The surface this binder covers lies along a β-strand of the 18 kDa antigen 2 from Mycobacterium avium. It offers backbone groups for hydrogen bonding and a patch of phenylalanine and leucine side chains, bordered by arginines and a polar loop.

Target sequence: MVLMRTDPFRDLDRWTQQVLGTRRPAVMPMDAWRDGDQFVVEFDLPGVNADSLDLDVERNVLTVRAERPDLDQNREMVSAERPRGVFSRQLFLGDNLDTDKIEANYHDGVLRLTIPVAEKAKPRRIEINHNHRTAINA

Starting minibinder, 65 residues: SARRLKIDKYSNLTPEEAEEIGRRFLRELEEEVPDDEVVILDIVVDPPDEPGGPYTYTFYFIIAN

Co-folded model of the target and the binder:
Amino acid sequence: MVLMRTDPFRDLDRWTQQVLGTRRPAVMPMDAWRDGDQFVVEFDLPGVNADSLDLDVERNVLTVRAERPDLDQNREMVSAERPRGVFSRQLFLGDNLDTDKIEANYHDGVLRLTIPVAEKAKPRRIEINHNHRTAINA
Amino acid sequence: SARRLKIDKYSNLTPEEAEEIGRRFLRELEEEVPDDEVVILDIVVDPPDEPGGPYTYTFYFIIAN
């Protein structure tokens, strides 16, 4: 057994211990994209208790924690593939994101985070002049 | 036009080491991308393949313009 001497993501360490009894399931799929002056992150968290959703930002590390509770301890299961317990994921957010103004909405089993882009990083139009070249390289 | 790129895998990290690595990667990426792009570092922790093996940390970064 390898001891994790330290864990930079304390909630992730708990999540790892919770699922290590067998093969690790996929537990919190994420989509992320930029929408103009906002960055959007969506986590697939169907059936979690909305009151269990915990969003924490310390410095520039966003931690998302959620729990899908067991429904009935006396249920005789025939198939039990759905992950249950506590889920956690962490994102290190770059300086171009305004972490003081994150908004969160949980709807239809999806947790959607909207993170404003900082004023200095908002899109600006780069004008291409026919007389001078703009130095844009891929 | 977002890109997700795997950076590297690490094992046997302390939390302070993982945070330092993550912050260093983020800082280096922000210096190389245009000022108006969003940079996020995503860290995936995988359990060992065998009992007693090391945990692995896989670092990904996301760049969006």
């Amino acid at each position: 057994m390898v001891l994790m001497r330290t864990d930079p993501f304390r909630d992730l360490d708990r999540w790892t211990q919770q699922v290590l009894g067998t093969r690790r399931p996929a537990v919190m799929p994420m989509d992320a994209w930029r929408d103009g002056d906002q960055f959007v992150v969506e986590f697939d968290l169907p059936g979690v208790n909305a009151d269990s959703l915990d969003l924490d930002v310390e410095r520039n590390v966003l931690t998302v924690r959620a729990e899908r509770p067991d429904l009935d301890q006396n249920r005789e299961m025939v198939s039990a593939e759905r992950p249950r317990g506590v889920f956690s994921r962490q994102l290190f957010l770059g300086d171009n994101l305004d972490t003081d103004k994150i908004e969160a909405n949980y709807h239809d089993g999806v947790l959607r985070l909207t993170i404003p882009v900082a004023e200095k990083a908002k899109p600006r139009r780069i004008e291409i002049n026919h007389n001078h070249r703009t130095a844009i390289n891929a | 036009s977002a890109r997700r790129l795997k950076i590297d895998k690490y094992s046997n990290l302390t939390p302070e080491e993982a945070e330092e690595i993550g912050r260093r990667f983020l800082r280096e990426l922000e210096e190389e991308v245009p000022d108006d792009e969003v940079v996020i570092l995503d860290i995936v922790v995988d359990p060992p393949d065998e009992p007693g093996g090391p945990y692995t940390y896989t670092f990904y970064f996301i760049i969006a313009n």

All structures and binding changes here come from a computational assessment of predicted interfaces, and none is measured.

In the starting design, the binder's second strand pairs with the target, V39 and L41 making backbone hydrogen bonds to target G94 and F92. The binder's first helix lies over the same stretch. Each candidate is built on the baseline, the best design so far, and compared with it.

Introducing R23Y into the binder leaves its predicted affinity about unchanged. In the helix, R23 rests against target F92 and hydrogen bonds to N60, but sits near the positive charge of target R59. Tyrosine may give up a useful contact while relieving repulsion, though the model cannot place this candidate reliably. The starting design remains the baseline.

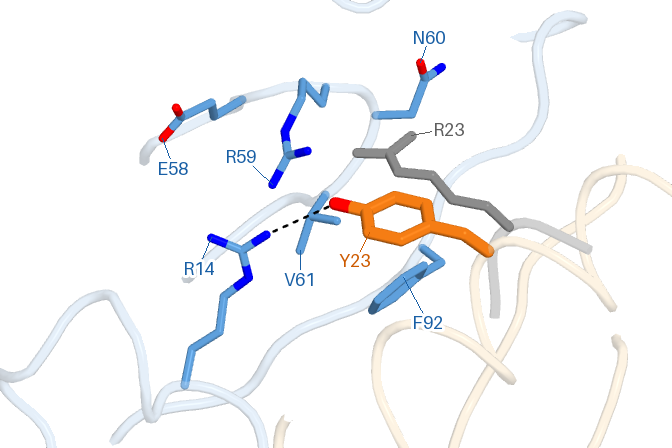
R23Y, with the old side chain in gray, the new one in orange, and target residues including R59, N60 and F92 in blue. Only one of the repeated predictions is pictured each time, with dashes for its possible hydrogen bonds; the text follows the consensus of the predictions, so the two can differ.

As a variant of the baseline, L41F is predicted to be a weaker binder. L41 meets target F92 through both backbone and side chain. An aromatic ring may be too bulky for this strand pairing, but the new pose is too uncertain to confirm that. Leucine stays.

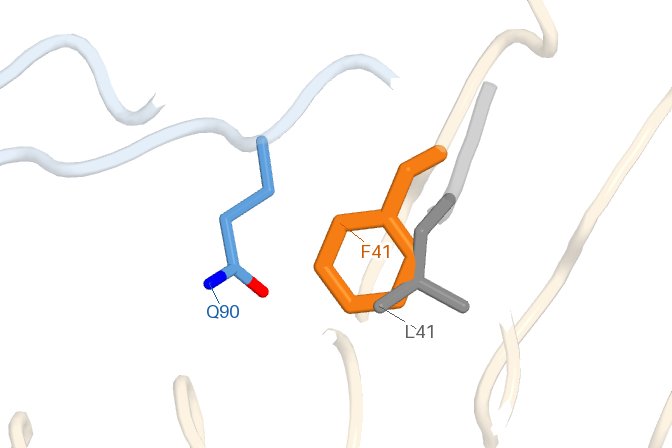
L41F near target Q90, with the old binder overlaid on the new pose.

In a word, the prediction for Y55W is worse. Y55 lies in a binder loop with no consistent target contact, and the tryptophan variant has no dependable pose. The contacts do not explain the loss, and the substitution is dropped.

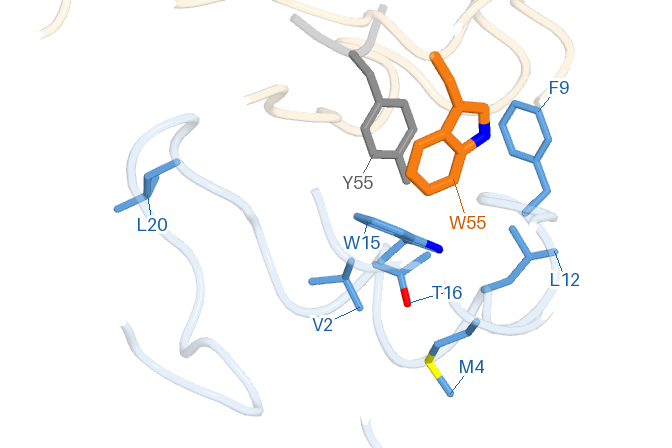
Y55W with target residues including F9, L12 and W15.

The binder with R23E+G53W roughly matches the baseline in computed binding. Glutamate could turn repulsion from target R59 into attraction, perhaps at the cost of arginine's contacts with target N60 and F92. Binder G53, in a loop, has no regular partner. With the new geometry unresolved, that trade is conjecture, and neither substitution is kept.

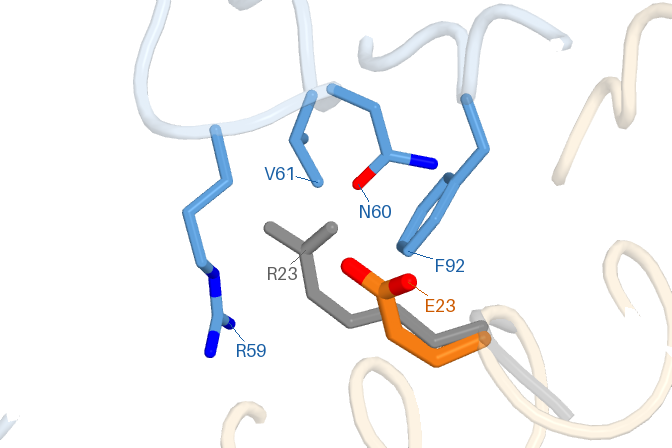
R23E near target R59, N60, V61 and F92, with the old binder overlaid on the new pose.

The complex with the E16S+G53A variant is predicted to hold less tightly than the baseline. Neither helix residue E16 nor loop residue G53 steadily touches the target, and the variant's placement is unclear. We can neither explain the loss from contacts nor assign it to one substitution. Both are discarded.

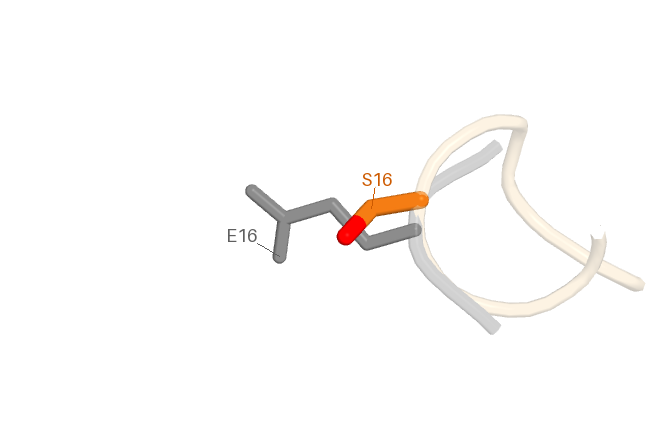
E16S, with the old binder overlaid on the new pose and no target residue close enough to draw.

P15K is worth a look, because it impairs modelled binding. Binder P15 sits near the start of the helix, without a lasting target contact. Proline often suits a helix's first turn, so the cost may lie in the binder's own structure, although no reliable pose supports this. Proline stays.

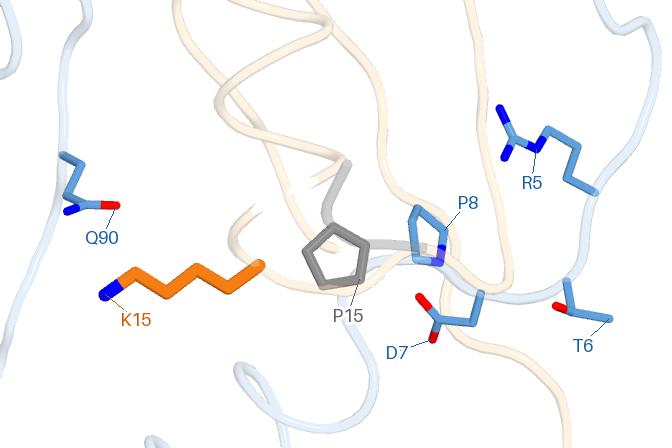
P15K with target residues including R5, D7 and Q90.

Introducing V38N decreases predicted affinity. V38, on the binder's second strand, nestles against target R34, F39 and L97. The model does not settle where asparagine goes, but a polar amide probably suits this largely hydrophobic site poorly. The baseline is unchanged.

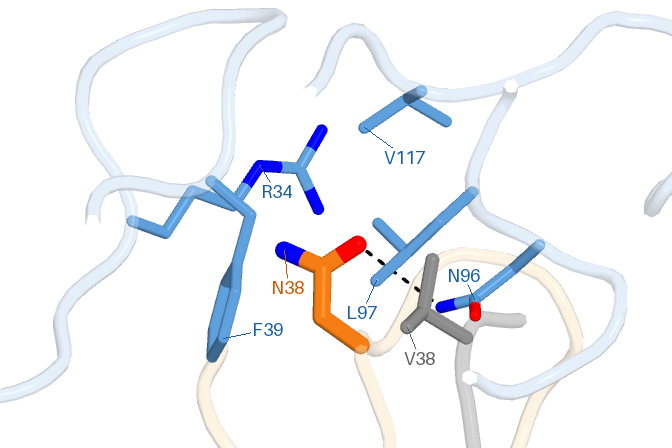
V38N among target R34, F39, N96, L97 and V117.

As a variant of the baseline, E30K+D42W is expected to bind more weakly. In the binder's helix, E30 touches target G94 and D95 and hydrogen bonds to the D95 backbone, despite their like charges. On the strand, D42 forms a salt bridge with target R89 and contacts L91. Tryptophan cannot keep that bridge, but the pose is uncertain and either substitution could be responsible. Neither is retained.

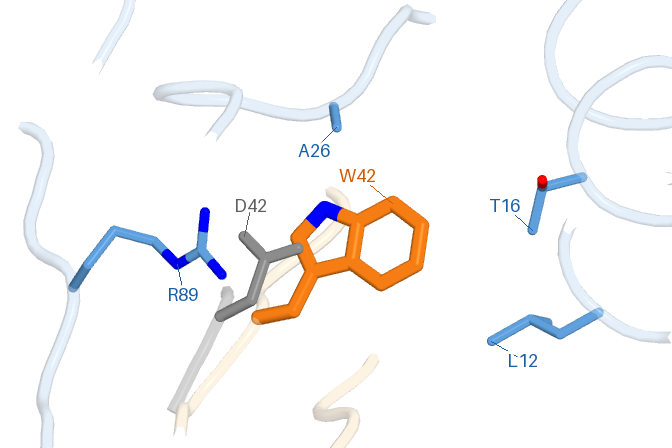
D42W with target L12, T16, A26 and R89, the old binder overlaid on the new pose.

Summed up in a word, V38L+I43V is predicted to be better. Leucine at 38 keeps valine's contacts and also reaches target N96 and V117. At 43, where isoleucine touched only target F92, valine adds packing and a backbone hydrogen bond with target Q90. The pose shifts, and binder E19 loses its contact with F92. Longer strand pairing or broader packing could explain the gain; this candidate cannot separate them. The pair enters the baseline.

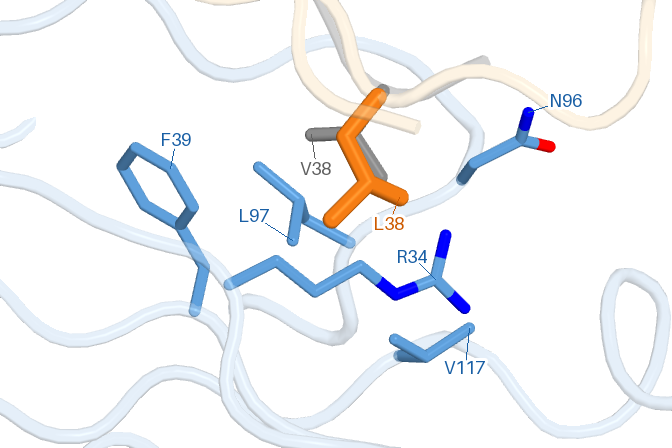
V38L among target R34, F39, N96, L97 and V117, with the old binder overlaid on the new pose.

The binder with L41V+D42Q underperforms the new baseline by a wide predicted margin. Binder L41 lies against target F92, while D42 now contacts target M30 and L91 and bridges to R89. Valine offers less packing surface and glutamine has no charge, so both could weaken the strand's grip, though no trustworthy pose shows how. The pair is rejected.

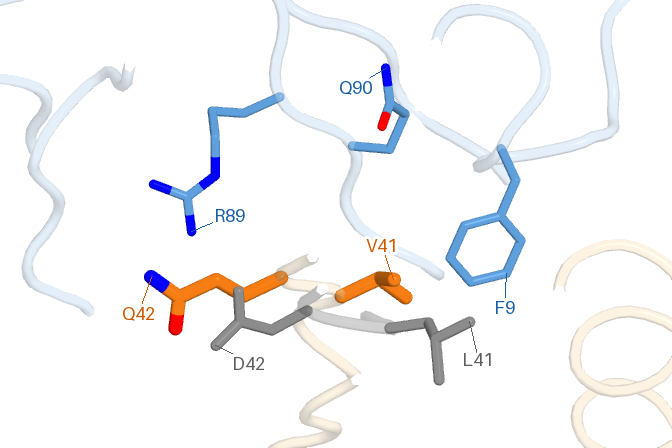
L41V+D42Q with target F9, R89 and Q90, the old binder overlaid on the new pose.

The complex with D42W alone is modelled as far less tight than the baseline. Here the loss belongs to one position. The tryptophan cannot be located with confidence, but losing the salt bridge to target R89 and adding a large ring are both plausible causes. Aspartate stays.

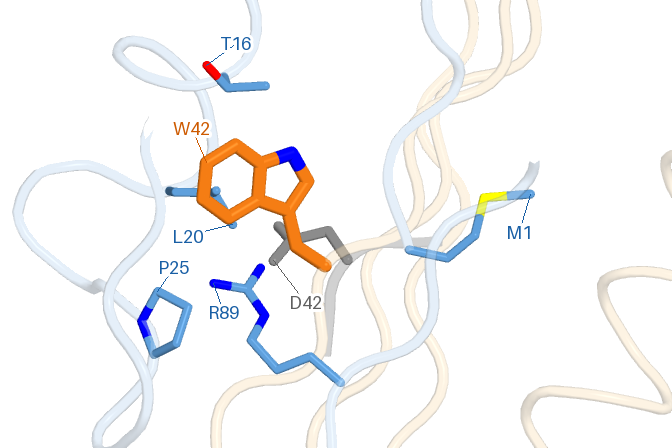
D42W with target residues including L20, P25 and R89, the old binder overlaid on the new pose.

R4L deserves a look, because it weakens predicted binding. R4, on the binder's first strand, sits near the like charge of target R89; leucine removes that repulsion but finds no steady partner. The binder shifts, bringing its A2, K6 and I7 against target A32, F9 and L12, respectively. Meanwhile, binder E19 loses its salt bridge to target R59, and R23 its hydrogen bond to target N60. These losses may outweigh the new packing, and R4 stays.

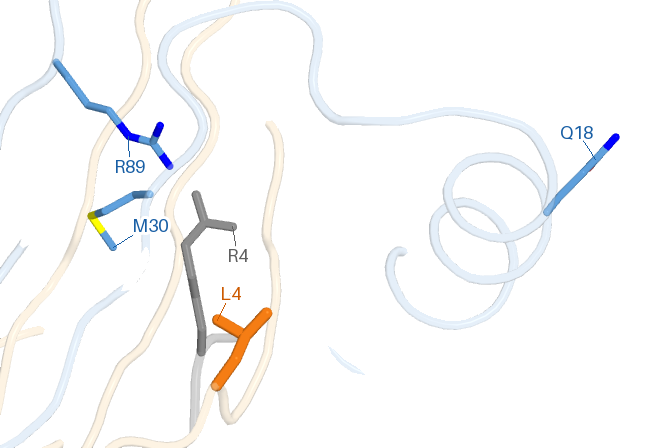
R4L with target Q18, M30 and R89.

Introducing L41I increases predicted affinity. Isoleucine keeps leucine's backbone hydrogen bond and packing with target F92, while the pose shifts and binder D42 leaves target M30. These contacts do not explain the gain. One possibility is that isoleucine combines strand-favoring β-branching with leucine's size, whereas phenylalanine is larger and valine, tried only alongside D42Q, is smaller. L41I joins the baseline.

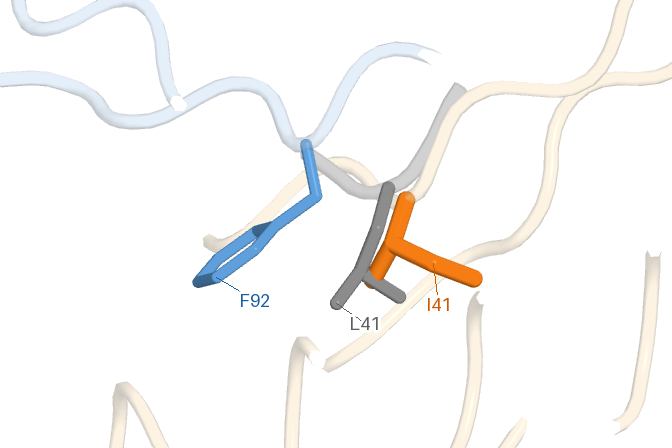
L41I beside target F92.

As a variant of this baseline, L38V is a stronger binder in the model. Restoring valine gives up contacts with target N96 and V117 but keeps R34, F39 and L97, so touching more residues need not help. Valine may simply suit the strand better. This suggests that I43V drove the earlier paired gain, although the background now differs at 41. The reversion is carried forward.

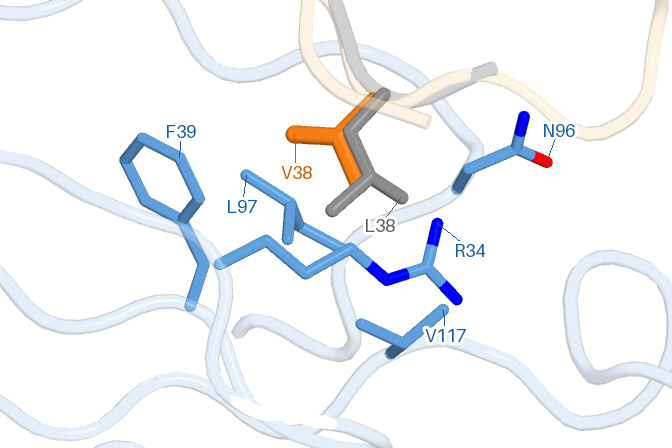
L38V among target R34, F39, N96, L97 and V117.

In a word, the computed effect of R23Y+P34A is neutral. Tyrosine keeps arginine's contact with target F92, removes the repulsion from R59, hydrogen bonds to the R59 backbone and leans on R59 and V61. Binder loop position 34 has no stable contact before or after. Elsewhere, binder L5, I7 and D8 meet the target's N-terminus, but E19, V38 and A64 lose their respective contacts with target R59, R34 and F39. Gains and losses appear to cancel, and the baseline stands.

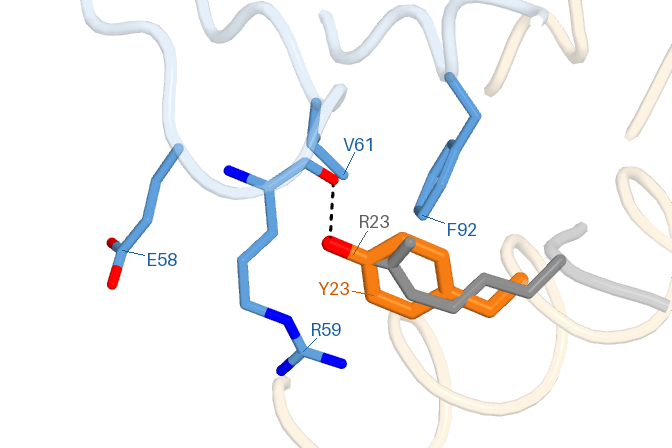
R23Y with target E58, R59, V61 and F92.

The best design overall is the starting binder with L41I+I43V. It is predicted to bind far better than the start, with a confidently modelled interface.

Final sequence: SARRLKIDKYSNLTPEEAEEIGRRFLRELEEEVPDDEVVIIDVVVDPPDEPGGPYTYTFYFIIAN

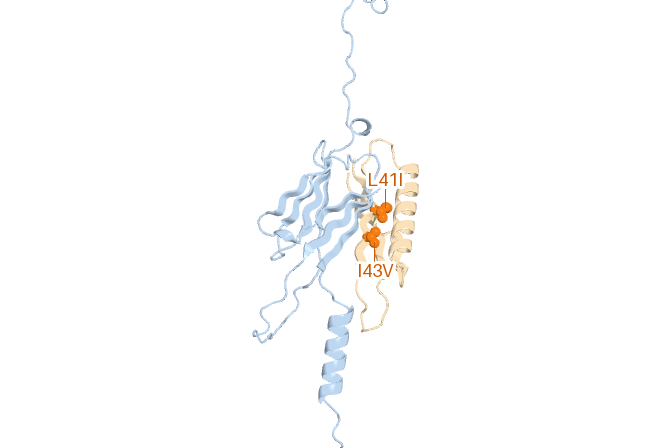
The final complex, with the target in pale blue, the binder in pale orange and the side chains of L41I and I43V as orange spheres.

For this target, the predictions favor a binder strand whose positions 39, 41 and 43 pair with the backbone of target G94, F92 and Q90. The preferred side chains are hydrophobic and β-branched: valine at 38 against target F39 and L97, and isoleucine at 41 and probably valine at 43 against F92. Aspartate is favored at 42, opposite target R89. Never varied, but part of the modelled interface, are binder I40 and L26 on the hydrophobic patch and E19 in a salt bridge with target R59.

The predictions disfavor asparagine or the larger leucine at 38, aromatic bulk at 41 or 42, and probably loss of the charge at 42. They show no reward for the substitutions that remove like charges at binder positions 4 and 23, and they caution against assuming that positions outside the interface, such as 15 and 55, are free to change.